The starting design is a 123-residue nanobody that sits along a strand and a helix of its target, a DUF2188 domain-containing protein from Microbacteriaceae.

Target sequence: MADGDVETMDKDGQWVNRVIGEPERSRSYSSRAEAIEAGSALAAELGTTHTVIEATPTGDITDPGV

Starting design: DVQLVESGGGLVQPGGSLRLSCAASGRTISTYAMGWFRQAPGKEREFIGAINSSGSSTYYALSEKGRFTISRDNSKNTLYLQMNSLRPEDTAVYYCAAGKDTIYVPDDIFEYWGQGTLVTVSS

The two are predicted to dock like this:
Amino acid sequence: MADGDVETMDKDGQWVNRVIGEPERSRSYSSRAEAIEAGSALAAELGTTHTVIEATPTGDITDPGV
Amino acid sequence: DVQLVESGGGLVQPGGSLRLSCAASGRTISTYAMGWFRQAPGKEREFIGAINSSGSSTYYALSEKGRFTISRDNSKNTLYLQMNSLRPEDTAVYYCAAGKDTIYVPDDIFEYWGQGTLVTVSS
């Protein structure tokens, strides 16, 4: 990952955005949607990439028949 | 409607690399989120990662962070999965999927699925 890249991930029940090379700019959100929107917007502003790291949910969240 | 066909699977040695392709037809995929999944025999289908319609955001399962890269080429109506540092545990049928373009990709419902391509990682 390069400086300025934005990573969104779930950490201990909080969604955290971090900026590579700028750890003090890390921000926490209680909502995945808020974190993803903020992270995407920040990466676009910086001209960098946005990556979301998912803890893979089990089939309990979606229909397991797909 | 969208039809999806995966290709690029095969036999590869541990530590090797493969690039899978997912060719779409019927409609352009430029407005769809695209995803990759895999299923080993006797196991549940496992999410690998996804990419939004523009390619501006990518999503990866934590277990695959750093080894796999998802990309798309909307001009060729094709989705790709680059797999590096392959392990025997990566042996599975790999599926591409297309669905609603939303920030909730991988929790969203993928409507269209390919038939899969087999990847075997064996020493």

Numbering is sequential along each chain and follows no antibody scheme. Binder T58, Y60 and L62, spanning CDR2 and the adjoining framework, form backbone hydrogen bonds with target H50, V52 and E54. In CDR3, I103 rests against A33, I36 and E37 of the target helix. All structures and binding effects described here are computed and await experimental confirmation.

When introduced together, S57Y, Y59M and V105K impair predicted binding. In the parent sequence, the best design at any given point, S57 hydrogen-bonds to target H50, Y59 lies against target V52, and the V105 backbone bonds to target R32. The variant cannot be placed reliably, leaving the cause unresolved.

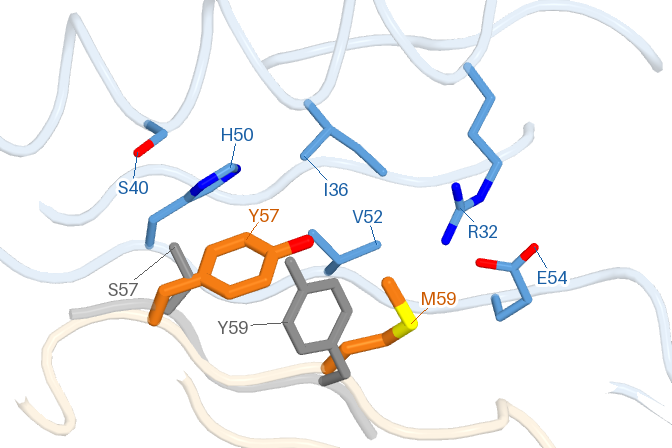
Y59M and S57Y near target H50, V52 and E54, with old side chains gray, new ones orange and target residues blue. Throughout, dashed lines are the polar contacts of just the one model drawn; a bond that most other predictions lack is treated as absent in the text.

Given I103G and D107K, the variant is expected to fall short of the parent sequence. Glycine removes the side chain that covers the target helix, while lysine reverses a charge with no stable target partner. Lost hydrophobic packing is a plausible cause, but no dependable pose confirms it.

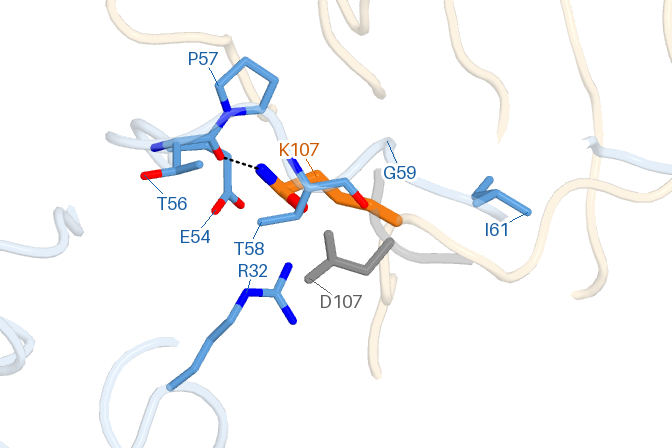
D107K near target P57, T58 and G59.

Consider S56Q, which helps predicted binding. Serine only grazes target H50, whereas glutamine reaches target A44, hydrogen-bonds to the backbone of target T48 and pairs its own backbone with H50. The longer side chain appears to anchor this end of the strand pairing. The binder shifts, and Q56 is carried forward.

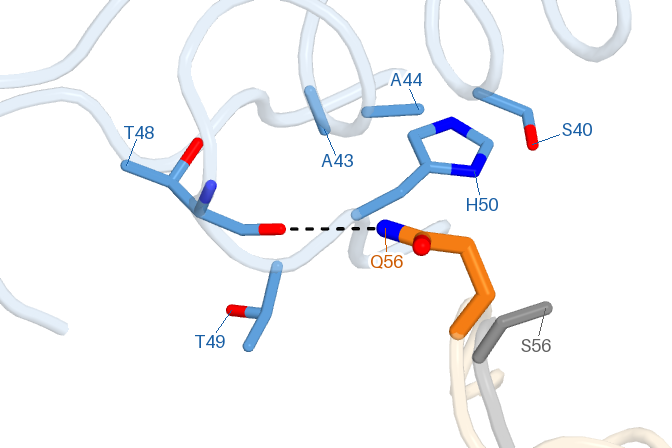
S56Q beside target A44, T48 and H50.

S57T with T58I is expected to improve binding. Binder T57 keeps serine's contacts with target H50. Binder I58 preserves the backbone pairing but trades a hydrogen bond to target T51 for packing against target T49. Both new residues are β-branched, which generally suits a strand, although their contributions are not separated. Both join the parent sequence.

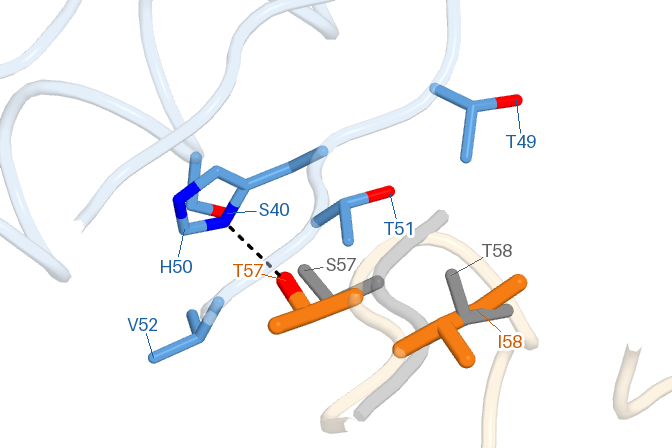
T58I and S57T beside target T49, H50 and T51.

With D107L, the modelled interaction is undermined. Aspartate hardly meets the target, while leucine packs against target P57, T58, G59 and I61. Binder I103, however, loses its contacts with target R32 and A33, suggesting that engaging this loop costs CDR3 part of its hold on the helix.

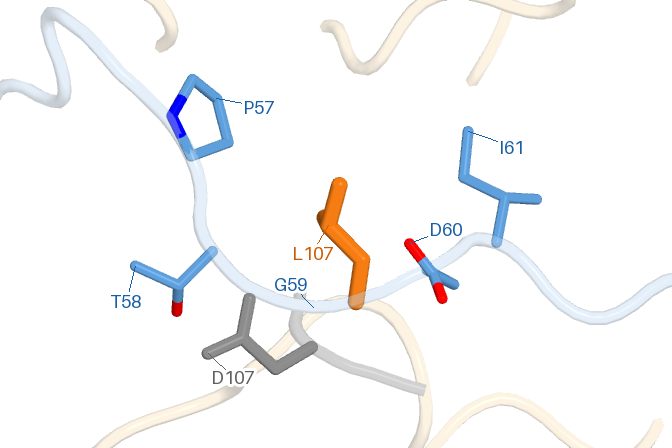
D107L beside target P57, T58, G59 and I61.

Introducing Y59V and P106Y impairs predicted binding. Valine retains contact with target V52 and adds E54, but tyrosine gives up proline's packing on target P57 and only brushes target R32. Framework R45 also loses its contacts with target T62 and P64, which may contribute.

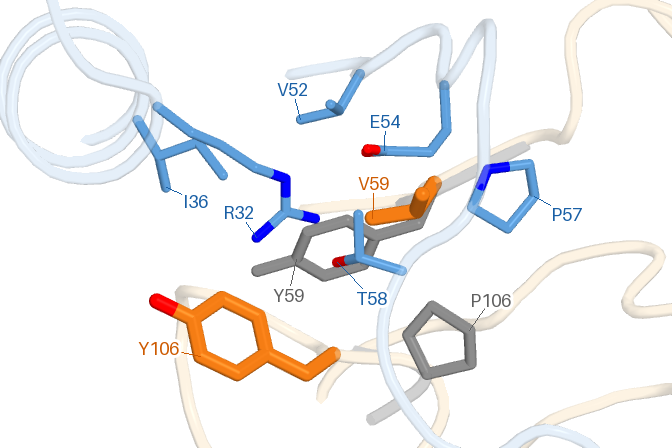
Y59V and P106Y near target R32, V52, E54 and P57.

Given Q56S and Y59P, the variant is expected to fall far below the parent sequence. No reliable pose emerges. Serine undoes the earlier gain at target A44 and T48, and proline, which lacks a backbone NH, may distort the paired strand where Y59 meets target V52.

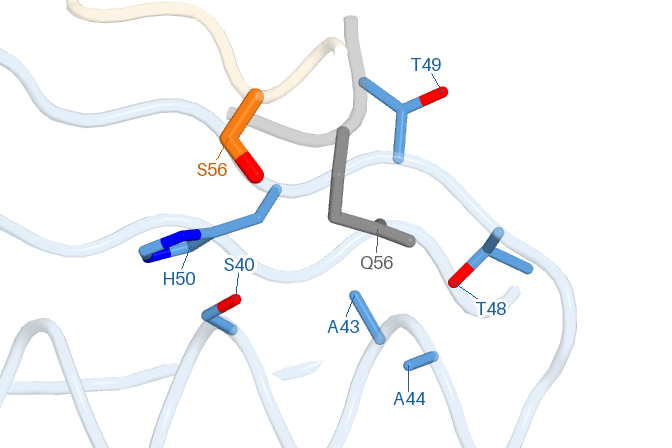
Q56S laid onto the parent pose, near target A44, T48 and H50.

Next come K100R, V105R and D107L, which together hurt predicted binding. Neither R100 nor L107 finds a steady partner, and R105 loses valine's backbone bond to target R32. Binder P106 also leaves target P57, so the larger side chains seem to offer little in return.

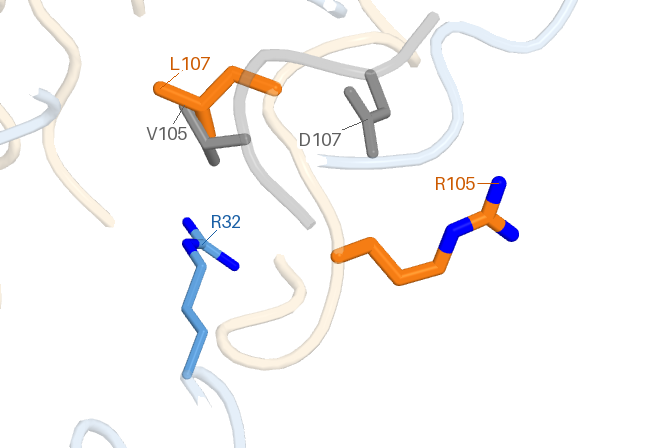
V105R and D107L near target R32, with the parent laid onto the new pose.

I58Q, Y59I and Y104D are expected to weaken binding. Binder D104 forms a salt bridge with target R32, which tyrosine scarcely touches, and I59 adds contact with target E54. These gains may be outweighed as position 58 loses its packing on target T49 and I103 its bond to target R32.

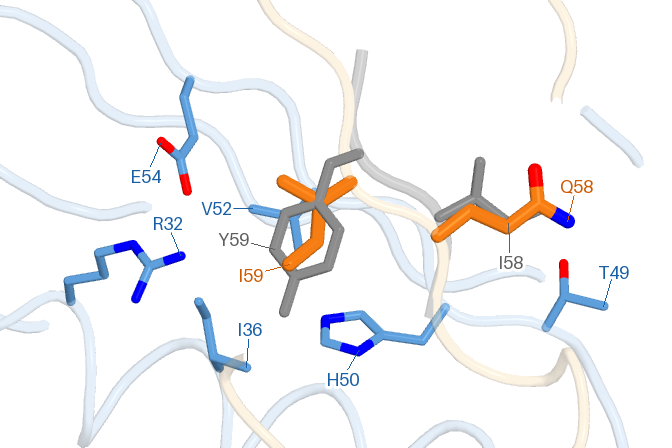
I58Q and Y59I near target T49, V52 and E54.

With T57N, I58P and I103G, the modelled interaction is severely undermined. The variant has no trustworthy placement, but proline cannot donate a backbone hydrogen bond where I58 pairs with target H50 and V52. Glycine also strips away the side chain facing target A33 and I36, so both main contact regions probably suffer.

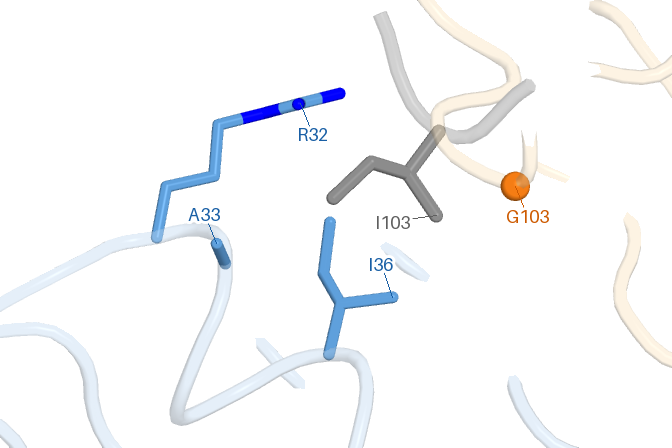
I103G laid onto the parent pose, near target R32, A33 and I36.

When introduced alone, V105R impairs predicted binding. Arginine merely skims target R32, and the backbone bonds to that residue from binder positions 103 and 105 both disappear. An unpaired positive charge near another arginine may be unfavorable in this pose.

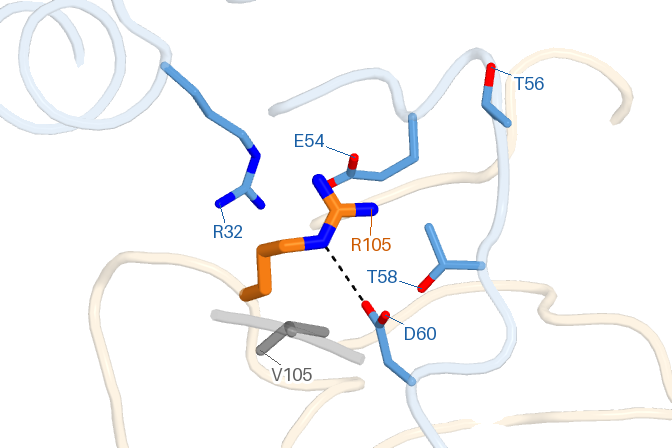
V105R near target R32, E54 and D60.

Given I58H, the variant is expected to bind less well than the parent sequence. Histidine keeps both the packing on target T49 and the backbone pairing, so local contacts do not explain the decline. Farther away, framework contacts with target I61, T62 and P64 are lost.

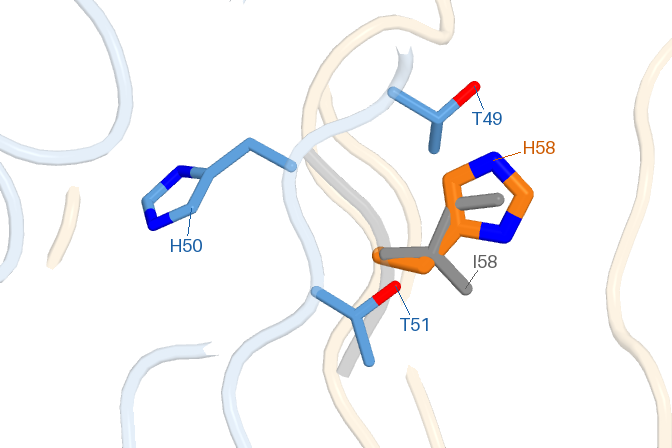
I58H beside target T49, H50 and T51.

Consider Q56N with T57L, a pair that greatly hurts predicted binding. The shorter asparagine keeps its backbone bond to target H50 but no longer reaches target A44 or T48. Leucine still packs against H50 but lacks threonine's hydrogen bond. Reach and polarity may therefore both matter here.

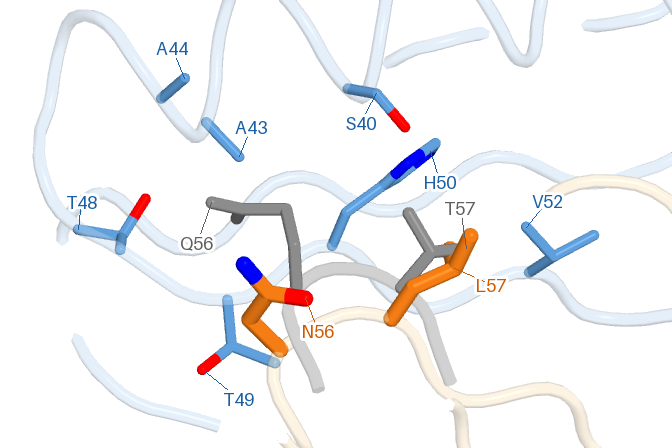
Q56N and T57L near target A44, T48 and H50.

I58L, Y59D and V105T are expected to weaken binding sharply. The replaced residues contact the target strand and target R32, but their successors cannot be located with confidence. Aspartate would be a poor partner for the nonpolar target V52, although its effect is not isolated.

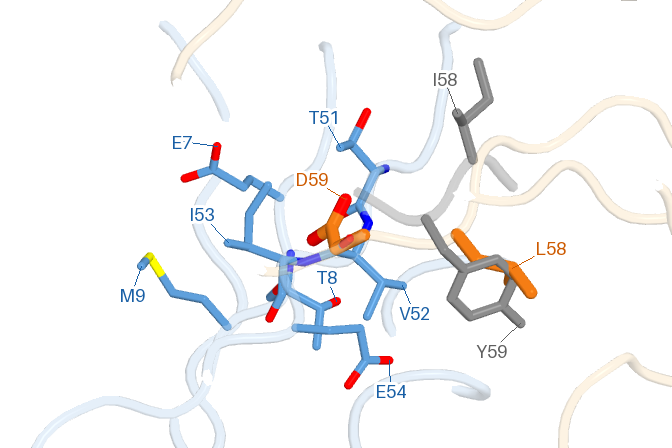
I58L and Y59D laid onto the parent pose, near target T51, V52 and E54.

With I58L alone, the modelled interaction is greatly undermined. Backbone bonds to target H50 and V52 persist, but packing on target T49 is lost, and the binder shifts away from target P57. Since leucine and isoleucine are isomers, the position appears sensitive to shape beyond simple hydrophobicity.

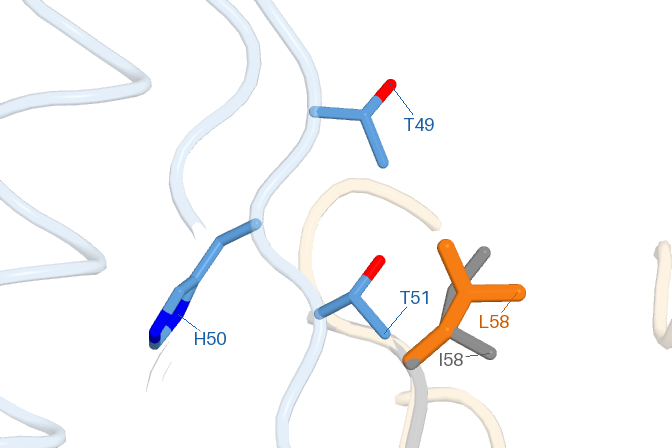
I58L beside target T49, H50 and T51.

When introduced together, A33L, V105R and F110W improve predicted binding. In a shifted pose, W110 packs on target I61, where phenylalanine has no stable contact. Binder R105 forms a salt bridge with target E54 and touches target D63, despite the like charge of target R32 nearby. Binder position 33 remains without a steady partner. Because V105R alone is unfavorable, its effect seems to depend on the accompanying replacements. All three are carried forward.

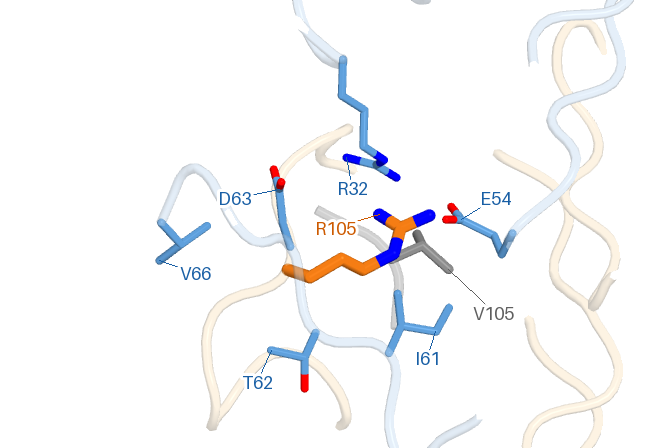
V105R near target R32, E54 and D63, with the parent laid onto the new pose.

Given W110V, the variant is expected to fall short of the new parent sequence. Valine loses tryptophan's contact with target I61, and the binder moves. This supports a role for a large side chain that can reach the target loop.

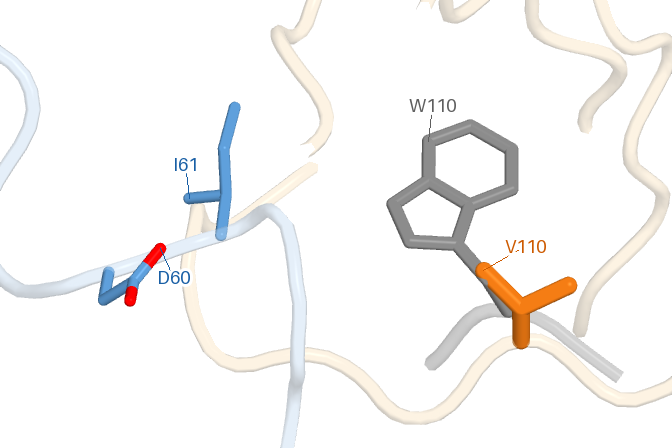
W110V near target D60 and I61.

Next are Y59D and R105L, which together hurt predicted binding severely. No credible pose is obtained. The pair removes the salt bridge to target E54 and puts a negative charge where tyrosine packs on target V52 and E54, making repulsion one possible cause.

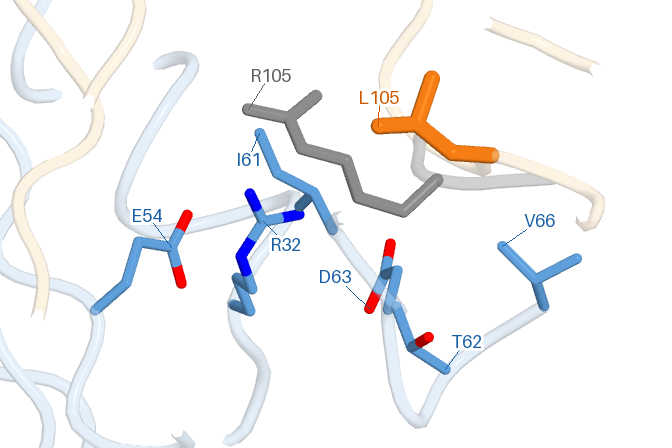
R105L laid onto the parent pose, near target R32, E54 and D63.

R105F is expected to leave binding about as it is. Phenylalanine gives up the salt bridge to target E54 and, in a shifted pose, packs on target T58 and pairs its backbone with target I61. One set of contacts apparently compensates for the other, and the parent sequence retains R105.

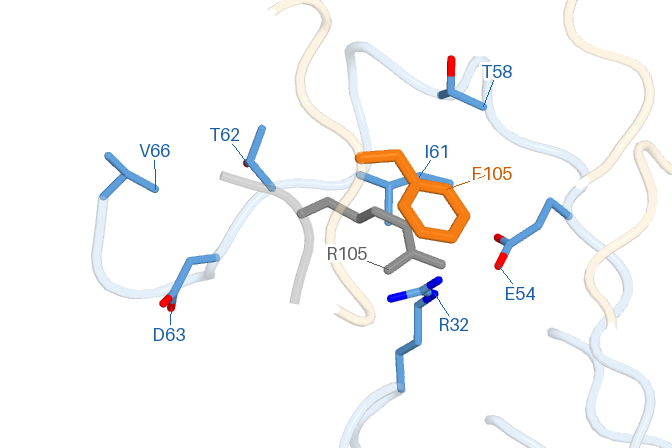
R105F near target E54, T58 and I61.

The best design overall carries A33L, S56Q, S57T, T58I, V105R and F110W. It is predicted to bind far better than the starting design, with moderate confidence in the modelled interface.

Final design: DVQLVESGGGLVQPGGSLRLSCAASGRTISTYLMGWFRQAPGKEREFIGAINSSGQTIYYALSEKGRFTISRDNSKNTLYLQMNSLRPEDTAVYYCAAGKDTIYRPDDIWEYWGQGTLVTVSS

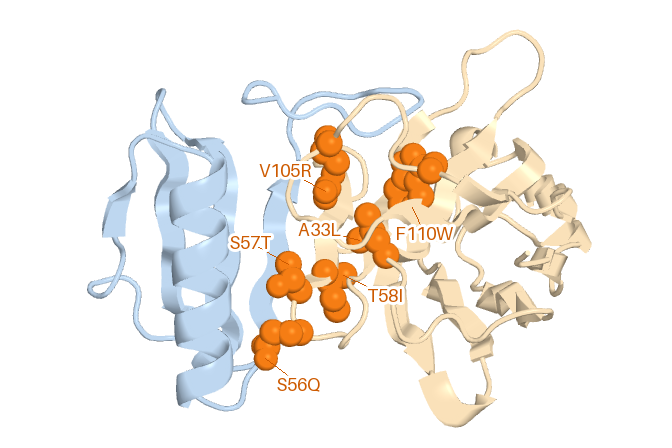
The final complex, with the target pale blue, the binder pale orange and the side chains that differ from the start as orange spheres.

The predictions favor a binder whose positions 56, 58, 60 and 62 pair their backbones with target H50, V52 and E54. Along this segment they prefer a long polar glutamine at 56, a small hydrogen-bonding residue at 57 and β-branched isoleucine at 58, with tyrosine retained at 59. In CDR3, they favor hydrophobic I103 against the target helix and bulky W110 against target I61. With L33 and W110 present, binder position 105 accepts either arginine or phenylalanine.

The predictions disfavor leucine or histidine at 58 and valine at 110. Variants with several replacements also argue against shortening Q56, proline within the paired segment, aspartate at 59 and glycine at 103. Added contacts alone do not ensure better predicted binding, particularly when existing ones with the target's strand or helix are given up.